# Antibody Fv mutations at the surface of Francisella ThiS

The Fv covers a patch of the Francisella thiamine biosynthesis protein ThiS that combines exposed hydrophobic side chains, a short basic helix and the stretch leading to the C-terminus. All structures and outcomes here are computed from models of the interface, not measured.

Target sequence: MRILFNEKELSFDNSLTITDLLKSQNFEYPCFAVMLNNSFIAKRSYSEVFLKNNDVVVTVQPMQGG

Starting Fv: VH: EVQLVESGGGLVQPGGSLRLSCAASGFTLSNYAMDWVRQAPGKGLEWVADVMAFIDVSIYNQRFKGRFTLSVDRSKNTLYLQMNSLRAEDTAVYYCARPSDSSKASAYWGQGTLVTVSS VL: DIQMTQSPSSLSASVGDRVTITCKASQDILDDLAWYQQKPGKAPKLLIYSASSLQTGVPSRFSGSGSGTDFTLTISSLQPEDFATYYCQQTDIVDPTFGQGTKVEIK

Backbone model:
Amino acid sequence: MRILFNEKELSFDNSLTITDLLKSQNFEYPCFAVMLNNSFIAKRSYSEVFLKNNDVVVTVQPMQGG
Amino acid sequence: EVQLVESGGGLVQPGGSLRLSCAASGFTLSNYAMDWVRQAPGKGLEWVADVMAFIDVSIYNQRFKGRFTLSVDRSKNTLYLQMNSLRAEDTAVYYCARPSDSSKASAYWGQGTLVTVSS
Amino acid sequence: DIQMTQSPSSLSASVGDRVTITCKASQDILDDLAWYQQKPGKAPKLLIYSASSLQTGVPSRFSGSGSGTDFTLTISSLQPEDFATYYCQQTDIVDPTFGQGTKVEIK
């Protein structure tokens, strides 16, 4: 399975959730929001939403860094 | 100092339209997730919409889908809420709000602008 | 939709009392919970974010606890300036929702 995470291509042998992805990339703090294929996913759903091949995942912070 | 100033409230007939403004100072508005929150007289707080101009995304409370639209004028550092097809139930004080740098919770609020929808 | 239910809707208390307000979410919201104070004619003021984190400049007599669906705001020793209405909010970017409010009045 191949996905795009914050413009970085990642490959995984197994199915994983948004929670699993965030842990693998050390995104434990502070993820303001997650977009999956241009749609926001509620934080309560991160452990229930499984990623598919070619998914685009973007993390959004409370403010844009410079 | 961070300041938010709402304006554009007033009396409007049912079915009418109104555009609210939120003028920001002390920070660049388009770098933050900005909220509109309303409060009917004697009632609680209700989230209306959020805009993240830095990624060109707006999110609306489904109750207002199709009637309310957000926009940002970067040159004026101002957020707008365009309200159409207004109803009596839209009568409220409308606040704009900004998060702190460390959370999604609304740390900065304007003083609000009153919208009255009445015949 | 997430519903946020506060209890009680109002209460009367004296200066020096310990005050406890609860907020229940209809679904698990992890720790995405904020508490606000609002006085008549004023904008809300953020007290607590992420269920238990104290906002800068807020007195230490305010504290928040809980996770999942059950949350509590505690004022350890009520002061005259604490008579206000208090709101909880689930703060996820998707469908943020306020509780109906709790009015704290002087006894």

HC and LC mark the binder's heavy and light chains, numbered sequentially along each chain. Initially, the HC loops meet target F32, F40, V60 and P62 through Q64, while the LC covers target F32 and F40 through R44. Each candidate is built on, and compared with, the best design so far, called the incumbent.

## HC S58D, S102R, K104T and LC I93V

Together, these mutations are expected to leave affinity about the same. HC positions 58 and 102 make no steady contact before or after. HC T104 gives up the lysine's packing and backbone hydrogen bond with target F32, while LC V93 keeps target F40 and trades F32 for A33.

Elsewhere, HC V57 gains target M35, and LC D95 loses its salt bridge to target R44. Gains may offset losses, or the lost contacts may matter little. The starting design remains the incumbent.

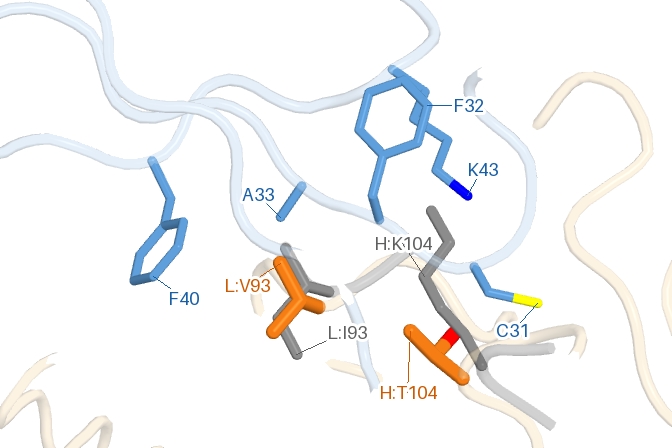
LC I93V and HC K104T are shown near target F32, A33 and F40, with old side chains gray, new ones orange and target residues blue. These views use one predicted model apiece and draw its polar contacts as dashes; the discussion ignores those that don't recur across predictions.

## HC Y32H and LC D95F

This pair is expected to reduce affinity sharply and is dropped. In the incumbent, HC Y32 lies against target M63, and LC D95 pairs with target R44. The candidate cannot be placed reliably, so its contacts are unknown. A smaller, more polar ring may suit methionine poorly, and phenylalanine cannot form a salt bridge, but neither effect is isolated.

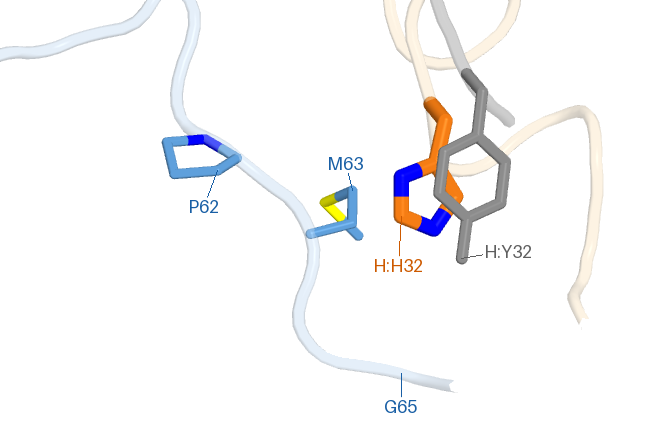
HC Y32H is shown beside target P62, M63 and G65.

## LC V94P

Expected affinity hardly moves with this CDR-L3 mutation. Valine touches target F40, I41 and A42, and proline retains all but I41. Another compact nonpolar residue apparently serves about as well, and the incumbent keeps its valine.

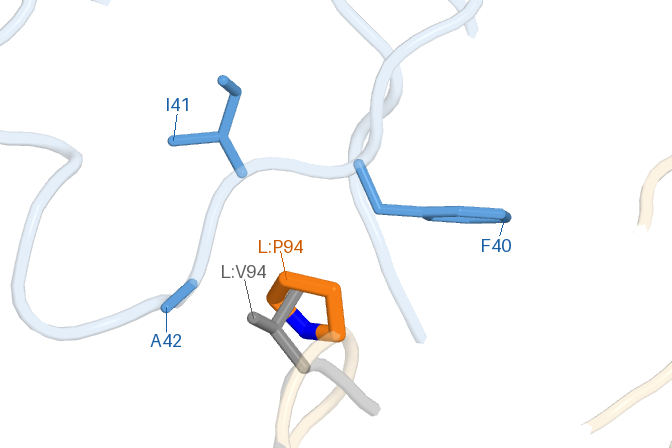
LC V94P is shown with target F40, I41 and A42.

## HC Y32K, S100L, K104V and LC D92I

A large reduction in affinity is expected, and none of these mutations is kept. They remove the HC Y32 ring from target M63, the HC K104 amine from target F32, and the LC D92 carboxylate from beside target A42 and K43. HC S100 has no steady contact to lose. With no dependable model of the complex, the cost cannot be assigned to any one change.

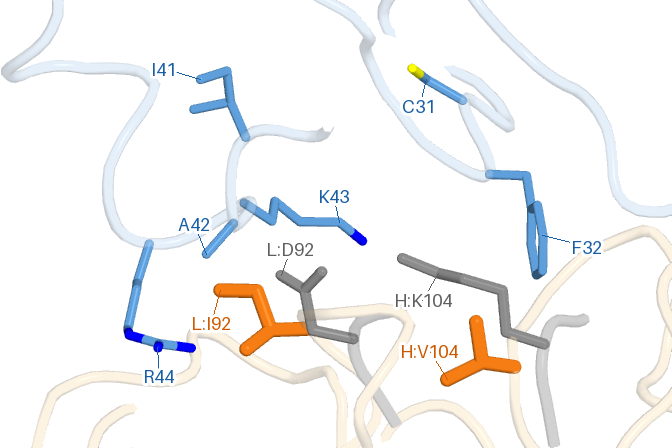
LC D92I and HC K104V are laid onto the incumbent's pose near target F32, A42 and K43.

## HC F54M, I55L and LC D28H, D92Q

This candidate is expected to reduce affinity greatly, so the incumbent stands. HC F54 and I55 originally share target V60, with F54 also reaching Q64. LC D28 only grazes target R44, whereas LC D92 hydrogen-bonds to the target K43 backbone. Altered hydrophobic shape or lost negative charge could be responsible, but the binding mode is too uncertain to tell.

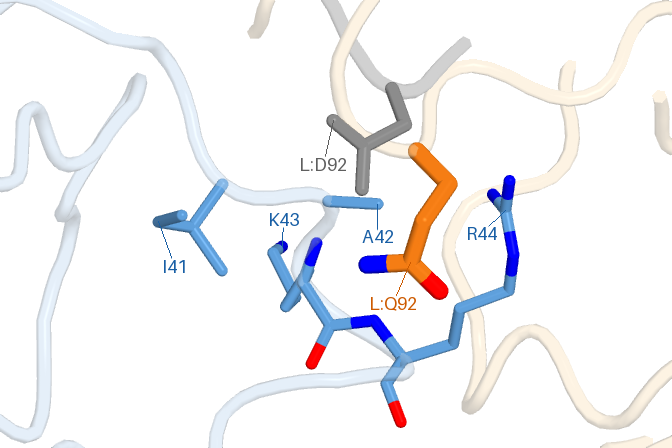
LC D92Q is overlaid on the incumbent's pose beside target I41 through R44.

## HC P99Y

On its own, this CDR-H3 mutation is expected to cause a steep fall in affinity. The proline only brushes target P62, and the tyrosine candidate has no trustworthy placement. So light a contact does not explain the loss. Proline may hold the loop in shape, or tyrosine may be too bulky here. Proline stays.

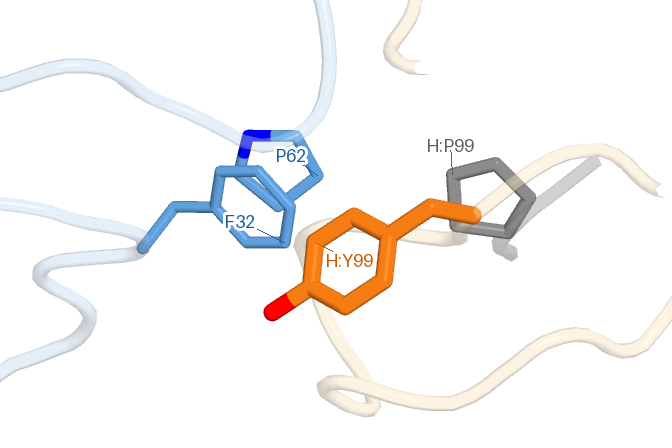
HC P99Y is superimposed on the incumbent's pose near target F32 and P62.

## LC D92S

Serine here is expected to reduce affinity severely and is not adopted. The aspartate in CDR-L3 rests against target A42 and K43 and hydrogen-bonds to the K43 backbone. Without it, the modelled complex becomes unreliable.

A carboxylate suits the exposed backbone amides and positive charge at the start of this helix. That may explain why isoleucine, glutamine and serine, all uncharged, appear only in poor candidates, although only serine is tested alone.

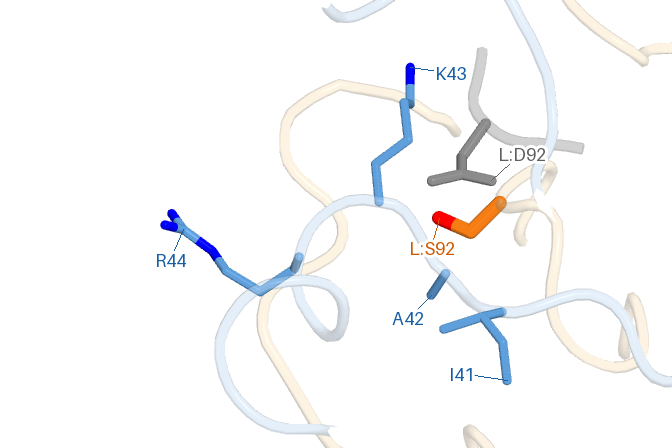
LC D92S is shown next to target A42, K43 and R44.

## LC I93V and D95H

These mutations are expected to reduce affinity, leaving the incumbent in place. They shorten the LC side chain touching target F32 and F40 and remove the acid paired with target R44. No reliable new contacts can be read. LC I93V also appears in an earlier neutral candidate, which casts some suspicion on histidine, though the backgrounds differ.

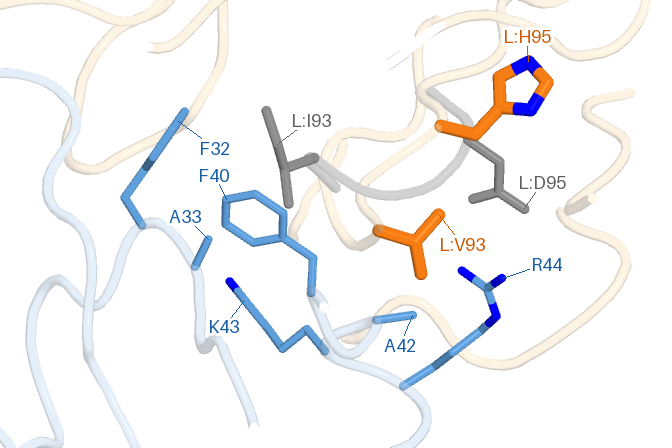
LC I93V and D95H are laid onto the incumbent's pose near target F32, F40 and R44.

## HC N31L

No real change in affinity is expected from this CDR-H1 mutation. The main-chain hydrogen bond between HC N31 and target Q64 gives way to glancing contact with M63 and Q64, and LC I93 loses target F32. Leucine appears to find little to bury against, and it is not carried forward.

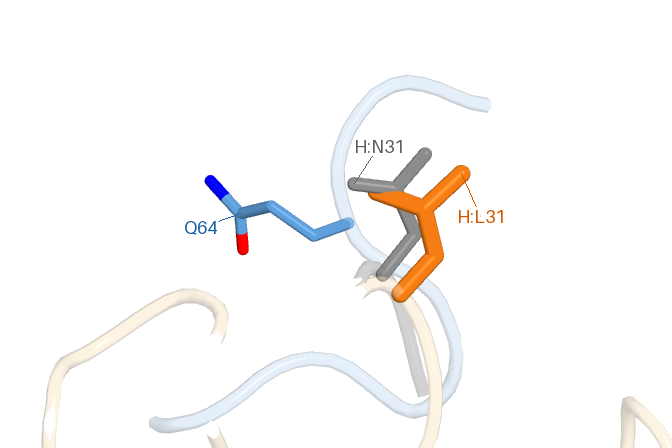
HC N31L is shown beside target Q64.

## HC Y32W

Tryptophan is expected to enhance affinity, and this candidate becomes the incumbent. Like tyrosine, it lies against target M63, where its broader ring may cover the methionine more fully. HC V57 also gains target M35 while LC I93 loses target F32, so a small shift across the interface could contribute.

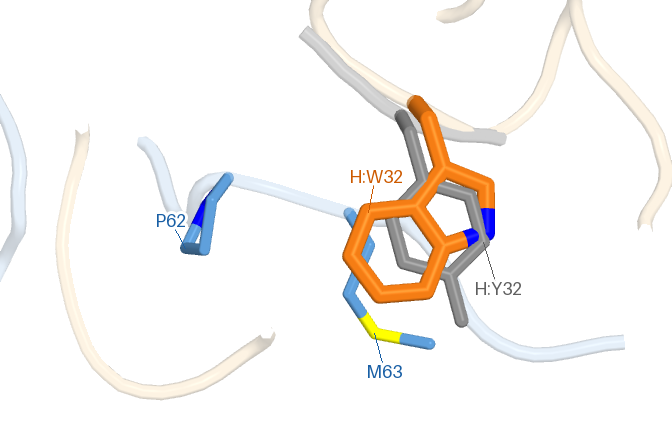
HC Y32W is shown with target P62 and M63.

## HC F54Y and K104F

A large enhancement in affinity is expected from this pair, and both are carried forward. In the incumbent, HC F54 contacts target M63 and Q64. Tyrosine keeps these, adds V60, and hydrogen-bonds to the backbone of Q61 and P62, as its hydroxyl is well suited to do.

HC K104, which by now scarcely reaches target F32, becomes a ring nestled against target C31, F32, A33, Q61 and P62. This largely nonpolar patch plausibly prefers phenylalanine to a charged chain. LC D92 loses its packing against target K43. Both mutations add contacts, and their shares of the gain are not separated.

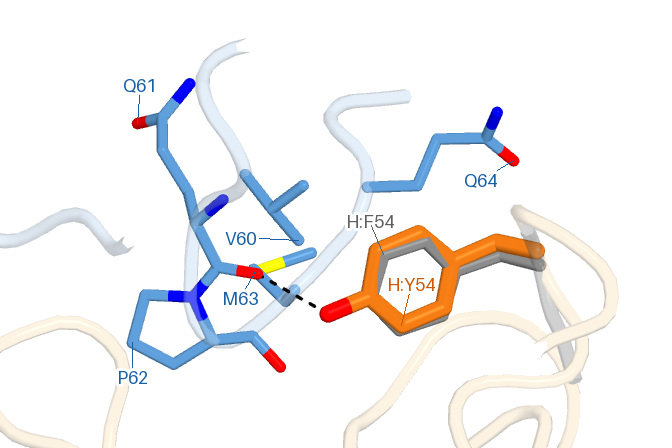
HC F54Y is shown along target V60 through Q64.

## HC F104N

Asparagine at this CDR-H3 position is expected to reduce affinity. Of the patch that phenylalanine covers, it touches only target F32. This single change supports the inference that broad hydrophobic coverage matters here, and phenylalanine is retained.

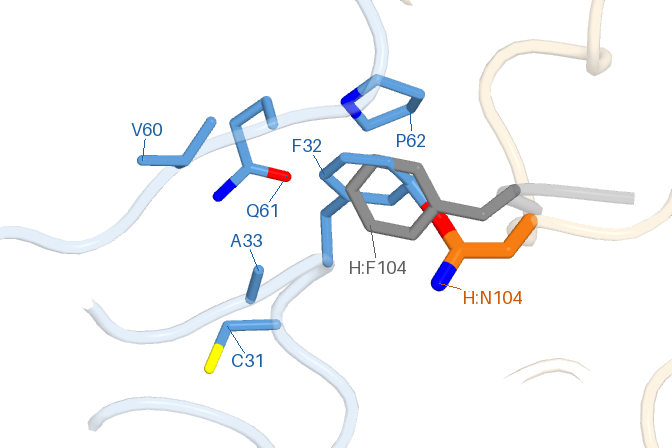
HC F104N is shown among target C31, F32, A33, Q61 and P62.

## LC D32R

Expected affinity drops with this charge reversal in CDR-L1. Aspartate forms a salt bridge with target K43. Arginine still lies against that lysine but brings positive charge close to it, making repulsion a likely cause. The incumbent is unchanged.

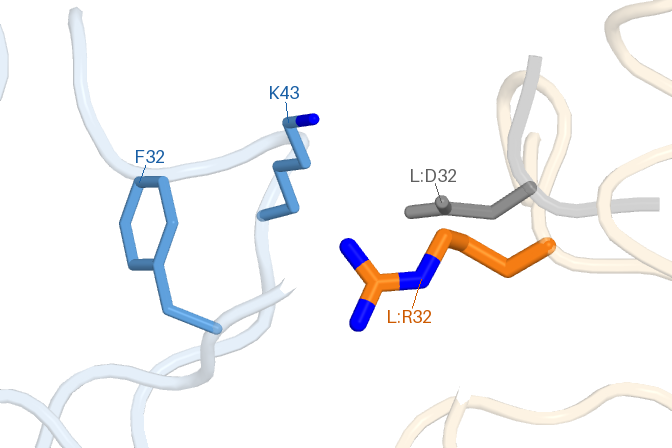
LC D32R is shown near target F32 and K43.

## LC L30Y and D95N

This combination is expected to be roughly neutral for affinity and is not kept. LC Y30 extends the leucine's contact with target K43 to R44, with no evident net benefit. LC D95 has no steady contact in this incumbent, nor does asparagine, so its early salt bridge appears dispensable.

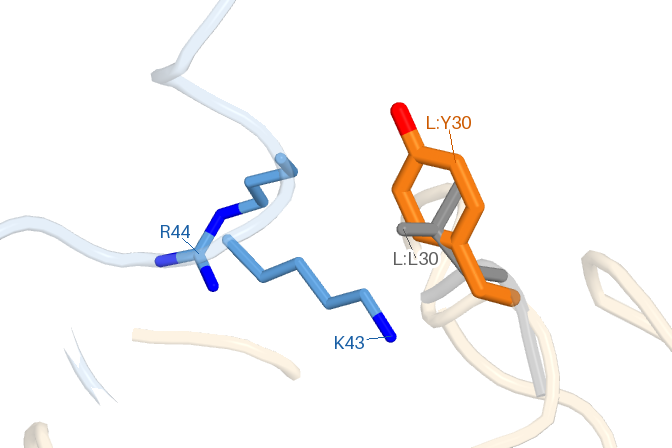
LC L30Y is shown beside target K43 and R44.

## HC W32Y, A53S, D101E and LC D32L

These mutations together are expected to enhance affinity, giving a new incumbent. HC position 32 returns to tyrosine and stays against target M63. HC position 53 makes no steady contact as either residue. HC D101 only skims target C31, P62 and M63, whereas the longer glutamate settles against M63.

LC L32 gives up the salt bridge but still contacts target K43, probably along the lysine's hydrocarbon stem. No mutation can take individual credit, and the result does not show that tyrosine beats tryptophan.

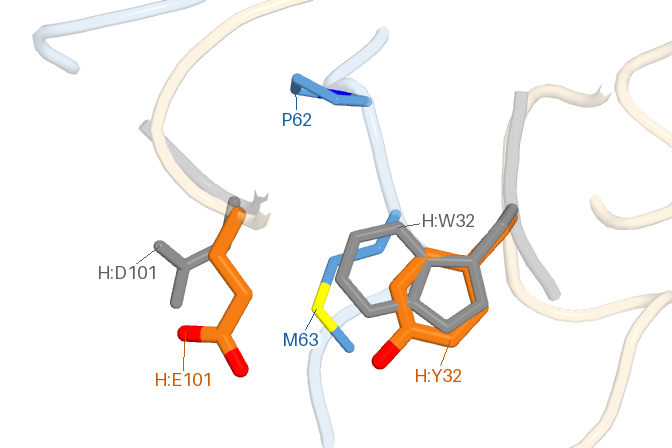
HC W32Y and D101E are shown with target P62 and M63.

## The final design

This last incumbent is the best overall, with a confidently modelled interface and much higher expected affinity than the start. It carries HC A53S, F54Y, D101E and K104F, plus LC D32L.

Final Fv: VH: EVQLVESGGGLVQPGGSLRLSCAASGFTLSNYAMDWVRQAPGKGLEWVADVMSYIDVSIYNQRFKGRFTLSVDRSKNTLYLQMNSLRAEDTAVYYCARPSESSFASAYWGQGTLVTVSS VL: DIQMTQSPSSLSASVGDRVTITCKASQDILDLLAWYQQKPGKAPKLLIYSASSLQTGVPSRFSGSGSGTDFTLTISSLQPEDFATYYCQQTDIVDPTFGQGTKVEIK

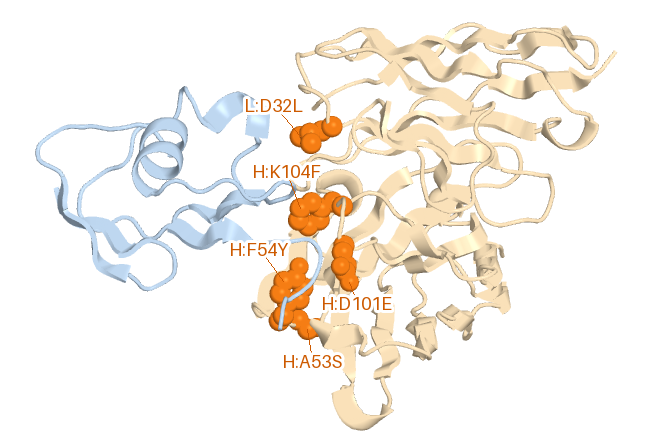
The final complex is shown with the target pale blue, the binder pale orange and side chains that differ from the start as orange spheres.

## What the predictions favor on ThiS

The predictions favor aromatic residues around the target's C-terminal stretch: phenylalanine at HC 104 between target F32 and P62, tyrosine at HC 54 bonding to the Q61 and P62 backbone, and tyrosine or tryptophan at HC 32 against M63. Hydrophobic HC M52, I55, V57 and I59 and LC I93 and V94 cover target M35, F40 and V60, though most are not tested individually.

At the basic helix, the predictions favor keeping LC D92 for its bond to the target K43 backbone. Salt bridges appear less important, since LC 32 can be leucine and LC 95 can be asparagine in the combinations tried.

The changes to avoid are positive charge at LC 32, loss of the LC 92 aspartate, a small polar residue at HC 104, and a bulky replacement for HC P99.